Designing a minibinder for the hydrogenase assembly chaperone HypC/HupF

The target is the bacterial hydrogenase assembly chaperone HypC/HupF.

Target sequence: MCVAIPGQIIEILGEESLVKFGGIKKLINTSLVEDLNVGDYVLVHVGCAIDKLEKEEAEATLEIFYELLKN

Starting binder sequence: SNEEELREMKRSVVRMAKLALDYAEKNGLLSEKVINLTERLLKRAKKPRTWILLKQTISLIIAYIIENGGGEDEEAIEEFKEFLNQ

Predicted structure:
């Protein structure tokens, strides 16, 4: 089962964007999601952004992950 | 319909989240911070395309509760396990 992961847009490069996931950055196909800006959050599945996430939803999700997985 | 299936999935996830938070609160298994973040997430997850993320997040919380909660209230734990197997 593939996992969908929140990531933050760092740079938009046409059909792809540089997306940050914690401490790493990867090129992600963002061509299917409209109206993206640097700083926006996207939900990424199998190398593609499948939709835009609201900032608050993405931040809460990531903080829950951090709190449950620390230590 | 496919849309109706997604709505049913979302309702199931929300129901299980509320049960899990109540269980965790009663048993001291989750911090107040995690409980509050989860409640906020439930209110903010409005797009059907992102409900898979909600399901994944609630599944992680439930797995954490099962791992740390022990054997109390076996009926609740069995329901949690059934949710994770869907």

All structures here are computed rather than measured, so read every outcome as a prediction.

With the starting binder as the baseline, what do the substitutions L53A, Q56T and L60F do? In the binder's third helix, L53 rests against target P6, L43, L53 and T61, Q56 meets target V3 and hydrogen bonds to the A4 backbone, and L60 covers target F65 and L68.

Result: The design is a poorer predicted binder, so the baseline stays. T56 adds a bond to the target's C2 backbone and F60 reaches target L69, but A53 keeps only target L43, and binder T50 loses its packing. The losses may outweigh the gains, though no single substitution can be blamed.

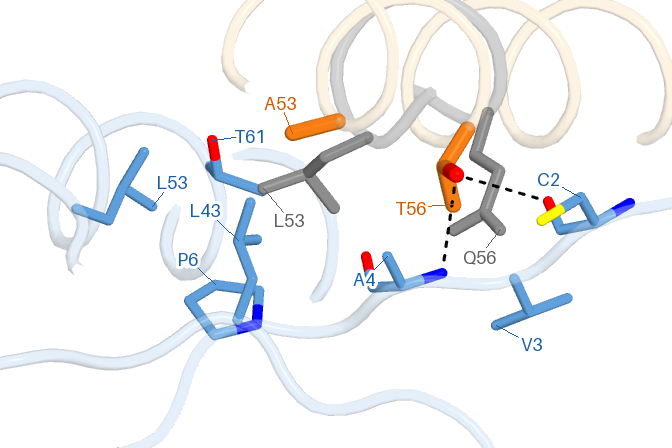
Q56T and L53A near target C2, A4, P6 and L43, with old side chains gray, new ones orange and target residues blue. Dashes in these pictures mark polar contacts in a single prediction; only those that persist from model to model count as bonds in the text.

How do L6E, V34I and L37K fare? Binder L6 has no steady target contact. In the second helix, V34 touches target E67, and L37 lies across target A60, E63 and I64.

Result: The predicted effect is strongly negative. I34 gains contacts, while K37 forms a salt bridge with target E63 but leaves A60 and I64. That nonpolar patch probably suits leucine better than a charged side chain.

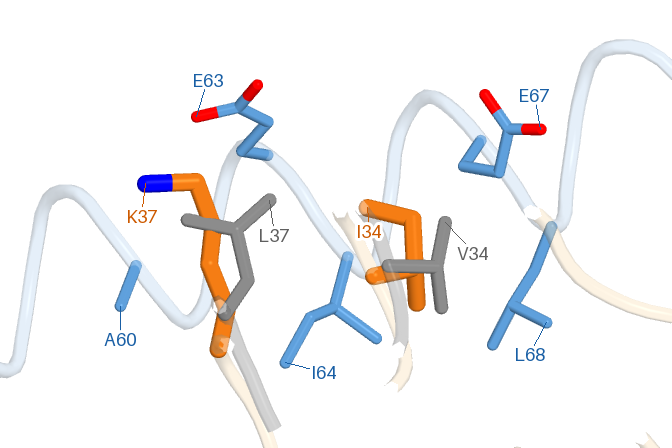
L37K and V34I beside target A60, E63, I64 and E67.

What happens with T50S and Q56T? Binder T50 sits against target L43 and L53, and Q56 against target V3 and A4.

Result: This design is superior by the score and becomes the baseline. S50 trades its packing for a hydrogen bond to target E57, and T56 preserves the A4 backbone bond. Binder K47 loses its links to target D51 and K52, while binder R49 picks up the K52 backbone. The new hydrogen bond may help, as may holding A4 with a less flexible side chain.

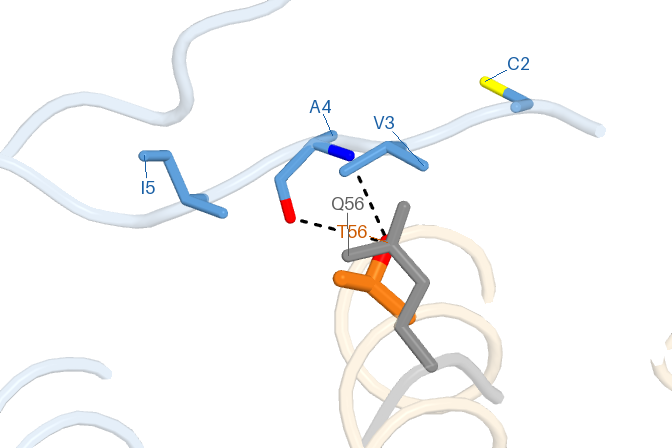
Q56T alongside target C2, V3, A4 and I5.

What follows from R49A, K55H and S59Q? Binder R49 lies along target D51, K52 and L53, with salt bridges to D51 and E57. Binder K55 has no steady partner, and S59 touches target M1.

Result: The design is a better predicted binder, and all three substitutions enter the baseline. A49 touches only target D51, Q59 stays on M1, and H55 remains free. Binder K47 regains its D51 salt bridge and K52 backbone bond, suggesting that arginine was competing for those partners.

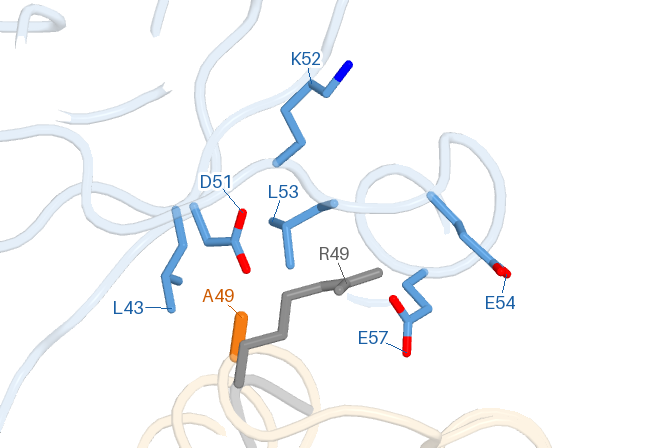
R49A near target D51, K52, L53 and E57.

How much do L30N, T38V and A63V matter? Binder L30, in a loop, grazes target L68, T38 grazes target I64, and A63 makes no lasting contact.

Result: The design is far inferior by the score and cannot be placed reliably on the target. The slight original contacts do not explain this; the binder's own fold may be disturbed.

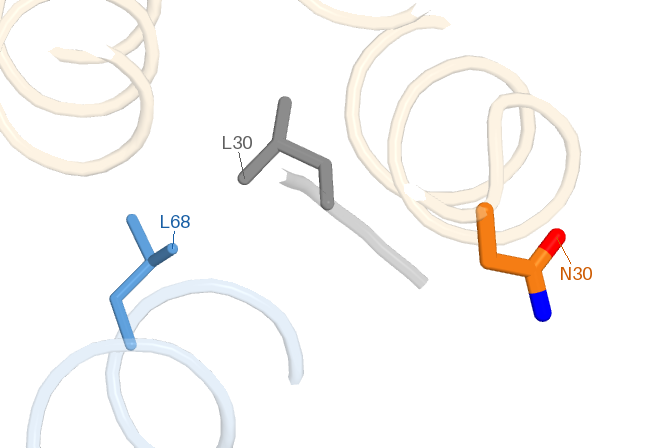
L30N near target L68, overlaid on the baseline's pose.

What about L19V, K47S and S50A? Binder L19 has no steady target contact, the loop residue K47 holds target D51 and K52, and S50 bonds to target E57.

Result: The predicted effect is negative. S47 has no stable partner, and A50 only brushes target L53 and E57. Removing the charge and hydroxyl that served the target's acidic residues is a plausible cause.

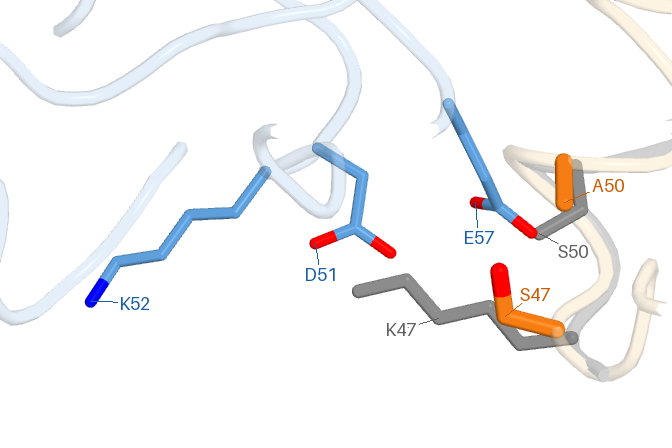
K47S and S50A with target D51, K52 and E57.

Where do L53I, Q59N and I61M lead? Binder L53 contacts target P6, L43, L53 and T61, Q59 meets target M1, and I61 rests on target I64.

Result: They give a poorer predicted binder. N59 keeps M1, but I53 loses target L53, and M61 leaves I64 to skim target L68. Looser packing along the third helix may be responsible.

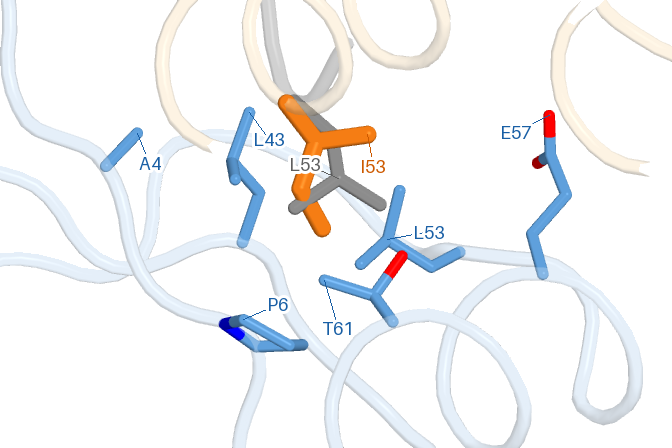
L53I among target P6, L43, L53 and T61.

What is the effect of L60F with L84Q? Binder L60 covers target F65 and L68, while L84, in the fourth helix, just reaches target M1.

Result: The design is about level by the score, and the baseline stays. F60 touches only F65, and Q84 has no steady contact. Position 60 seems to tolerate another large hydrophobic residue.

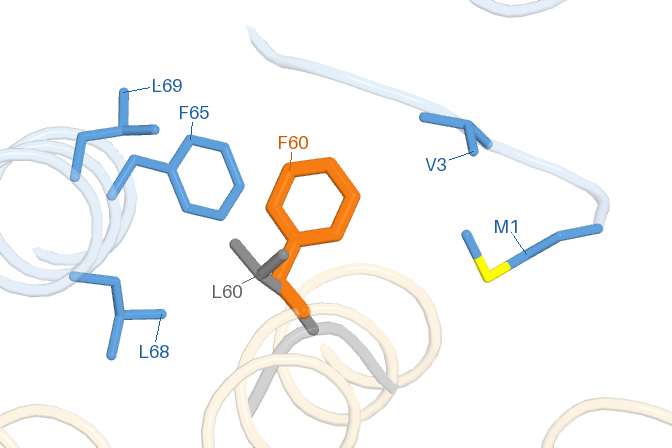
L60F beside target F65, L68 and L69.

How does the binder respond to A45H, S50D and T56L? Its loop residue A45 grazes target E57, S50 bonds to that same glutamate, and T56 touches target V3 and bonds to the A4 backbone.

Result: It becomes a much poorer predicted binder. H45 still grazes E57. D50 bonds to the backbone of target E54 but sits near its negative charge, and L56 loses the A4 bond, which a leucine side chain cannot make. Both the repulsion and the missing bond could contribute.

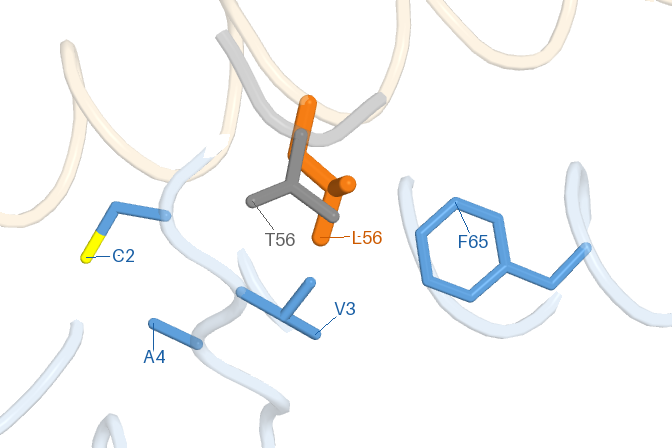
T56L near target C2, V3, A4 and F65.

What comes of A49R, L53N and T56W? Binder A49 touches target D51, binder L53 sits in the patch around target P6 and L43, and T56 bonds to target A4.

Result: The predicted effect is large and negative. R49 takes target D51 and K52 from binder K47. N53 bonds to target T61 but leaves P6 and L43, and W56 lies against target C2, V3 and A4 without the backbone bond. A polar group in a greasy patch and a lost hydrogen bond are likely costs.

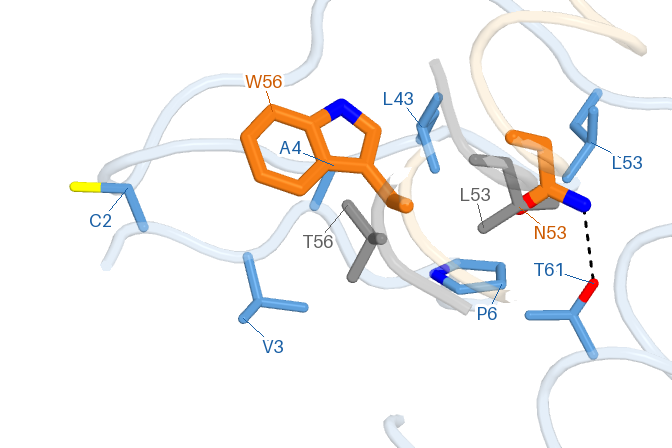
L53N and T56W with target V3, A4, P6, L43 and T61.

How do K33H and S50Y compare with the baseline? Binder K33 forms salt bridges with target E63 and E67, and S50 bonds to target E57.

Result: The design is inferior by the score. H33 hydrogen bonds to E63, but the salt bridges vanish, as expected for a mostly neutral residue. Y50 lies against target L53 and E57 and bonds to the E54 backbone, while binder L37 and L41 lose target A60. Lost charge pairing and a shifted second helix may both matter.

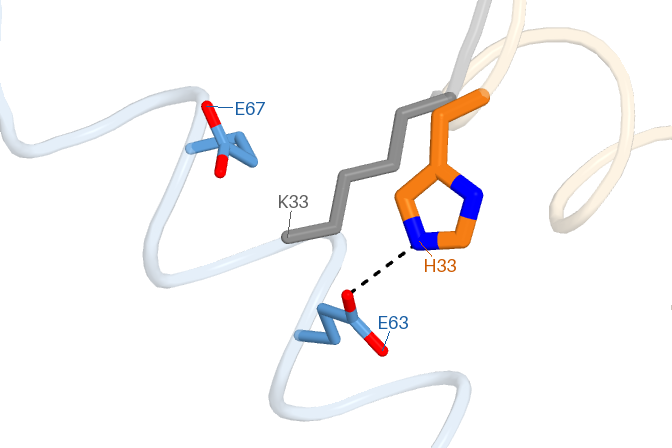
K33H facing target E63 and E67.

What do V34E, Y64F and L84F bring? Binder V34 touches target E67, Y64 rests on target L68, and L84 grazes target M1.

Result: A far poorer predicted binder emerges. F64 keeps L68 and F84 settles on M1, but binder L60 loses L68, and E34 puts a negative charge beside target E67. That repulsion is the likeliest explanation.

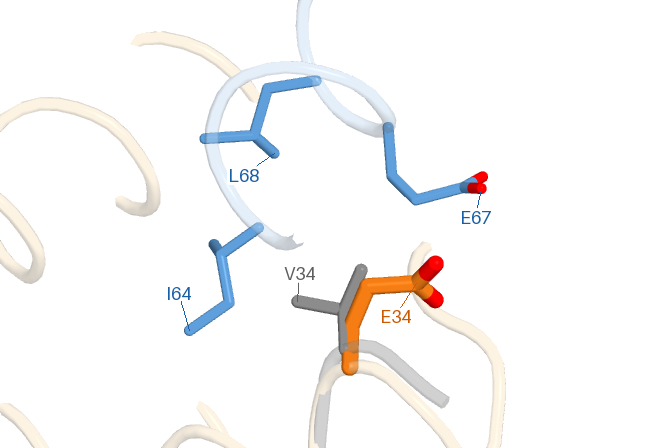
V34E near target I64, E67 and L68.

What if S50D is paired with I61L? Binder S50 bonds to target E57, and I61 contacts target I64.

Result: The predicted effect is roughly neutral, and neither substitution is kept. D50 loses the bond, and L61 shifts to target L68. Binder R44 moves its salt bridge from target E56 to E57, perhaps compensating. Aspartate at 50 therefore seems tolerable in some settings.

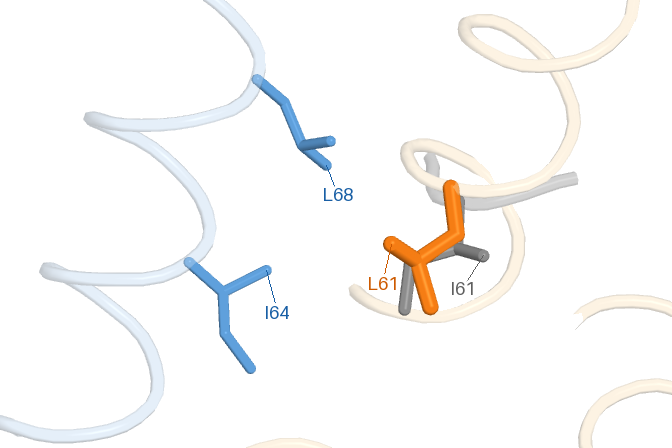
I61L beside target I64 and L68.

How do K47E and Q59E play out? Binder K47 pairs with target D51 and bonds to the K52 backbone, while Q59 lies against target M1.

Result: By the score, this design is far inferior. E47 loses both partners, and E59 hardly reaches M1. Reversing the charge opposite D51 probably turns attraction into repulsion.

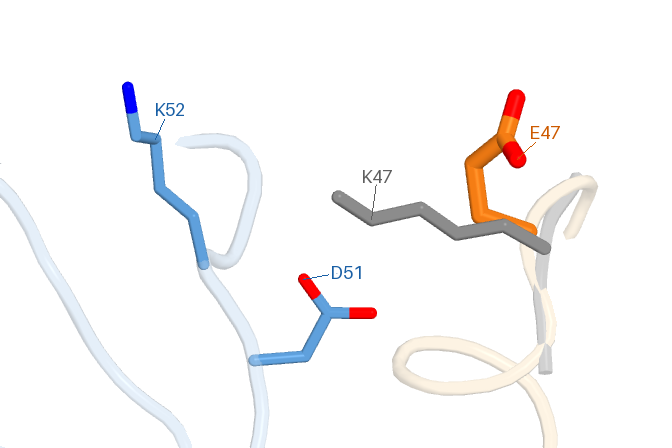
K47E near target D51 and K52.

What happens with V34F, L60I and I61Y? Binder V34 meets target E67, L60 covers target F65 and L68, and I61 touches target I64.

Result: The design is a much poorer predicted binder, with no trustworthy model of the complex. The aromatic rings may crowd the closely fitted helices, but there are no reliable contacts to confirm this.

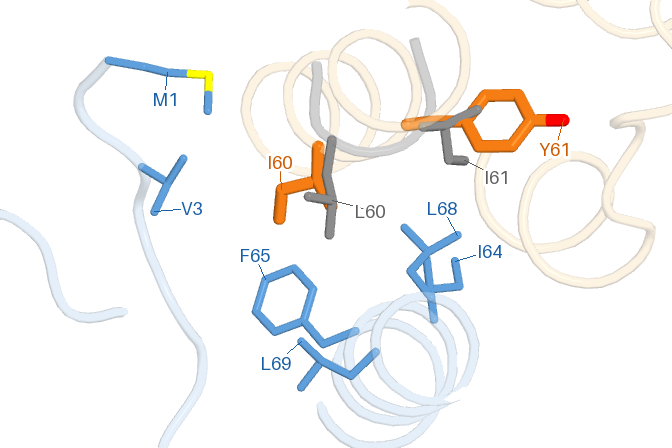
L60I and I61Y near target I64, F65 and L68, overlaid on the baseline's pose.

Where do L41Y, T56Q and Y64F take the design? Binder L41 spans target E57, A60 and T61, T56 holds target V3 and A4, and Y64 rests on target L68.

Result: The predicted effect is negative. Q56 and F64 retain their partners, but Y41 keeps only E57, and binder Q59 loses target M1. Tyrosine may fit the target's helix less snugly, and the more flexible glutamine may add to the cost.

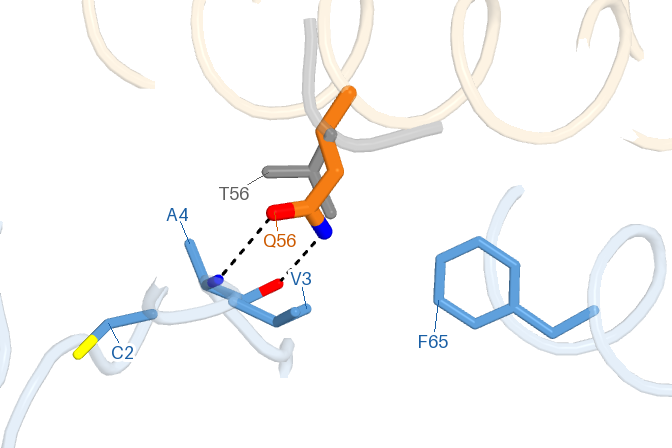
T56Q alongside target C2, V3, A4 and F65.

What about A49W and T57V? Binder A49 touches target D51, and T57 sits against target I64 and F65.

Result: The design is far inferior by the score. W49 spreads over target L43, D51, L53 and E57, yet binder K47 loses its backbone bond, binder R44 leaves target E56, and V57 loses F65. Tryptophan's added contacts may come at the expense of its neighbors.

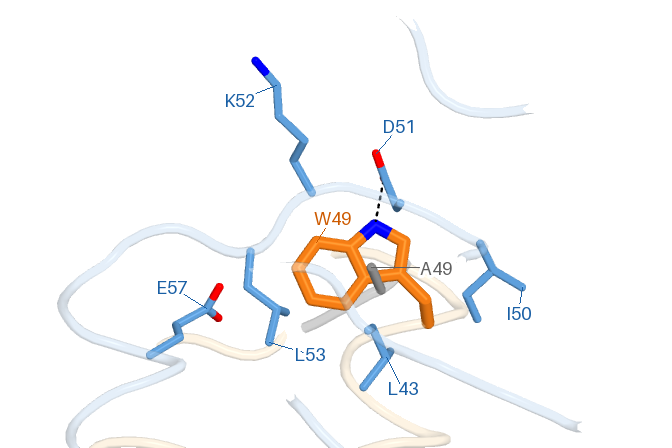
A49W among target L43, D51, L53 and E57.

How do E25K, R40F and L53A fare? Binder E25 and R40, in the first and second helices, have no steady target contacts, while binder L53 touches target P6, L43, L53 and T61.

Result: The predicted effect is positive, and this design becomes the baseline. F40 gains packing against target E56 and A60, A53 keeps only L43, and K25 stays free. Since L53A also appears in an earlier, poorer design, its companions probably matter. F40 extends the interface and K25 may complement the target's net negative charge, but neither is tested alone.

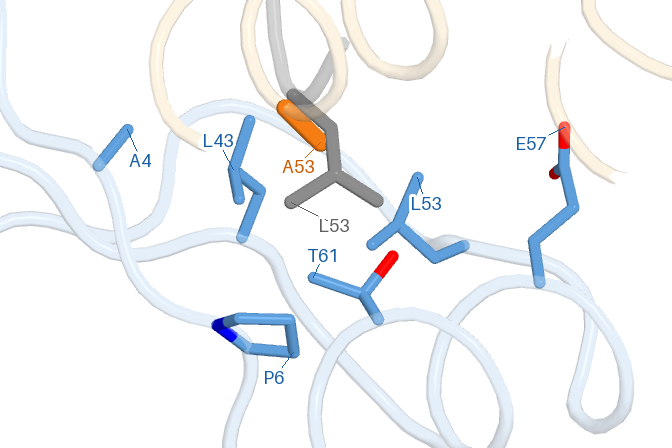
L53A near target P6, L43, L53 and T61.

What follows from F40P and K47L? Binder F40, in the second helix, lies against target E56 and A60, while the loop residue K47 forms a salt bridge with target D51 and bonds to the K52 backbone.

Result: The design is a far poorer predicted binder and has no dependable placement on the target, so the baseline stays. Proline may disrupt the second helix, and a leucine side chain can make neither of lysine's polar links, though without reliable contacts both reasons are inferences.

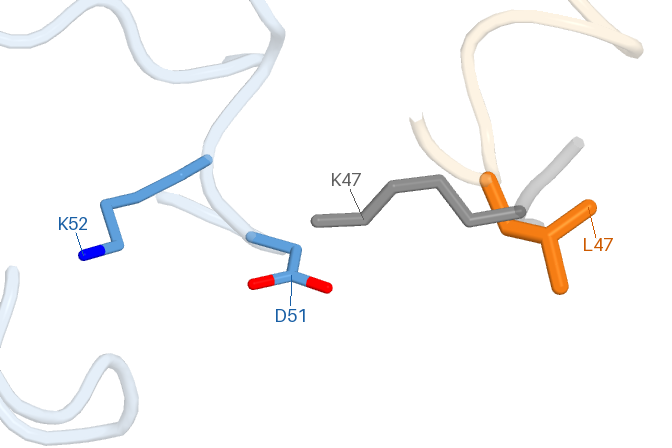
K47L near target D51 and K52, overlaid on the baseline's pose.

The best design overall is the one that adds E25K, R40F and L53A, a far better predicted binder than the start, with a confidently modeled interface. It also carries R49A, T50S, K55H, Q56T and S59Q from earlier baselines.

Final binder sequence: SNEEELREMKRSVVRMAKLALDYAKKNGLLSEKVINLTEFLLKRAKKPASWIALHTTIQLIIAYIIENGGGEDEEAIEEFKEFLNQ

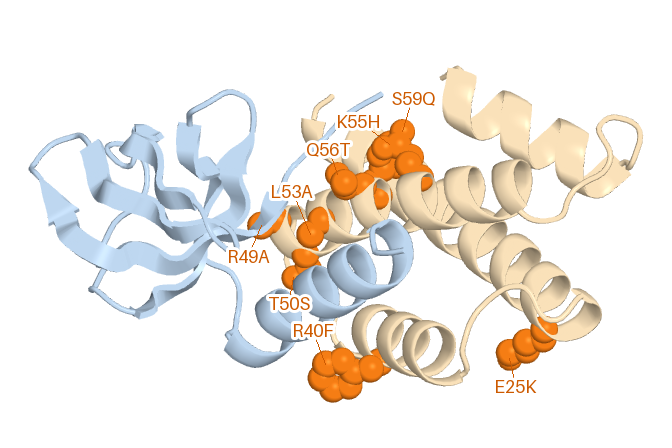
The final complex, with the target pale blue, the binder pale orange and side chains that differ from the start as orange spheres.

The predictions favor a binder that covers the nonpolar face of the target's helix, from A60 to L68, using its own L37, F40, L41, T57, L60, I61 and Y64. Around that core they favor positive charges opposite target acids: K33 against E63 and E67, and K47 against D51. Along the binder's third helix, compact residues fare best, with alanine at 49 leaving room for K47, serine at 50 reaching target E57, and threonine at 56 bonding to the target's C2 and A4 backbone. Position 53 appears to suit a nonpolar residue, which can be as small as alanine in the right company.

Because the substitutions come in groups, these preferences are inferences. On that footing, the predictions argue against acidic residues at binder positions 34 and 47, giving up the positive charge at 47, a charge at 37, proline at 40, bulky rings at 41, 49 and 50, and side chains at 56 that cannot keep the backbone bond.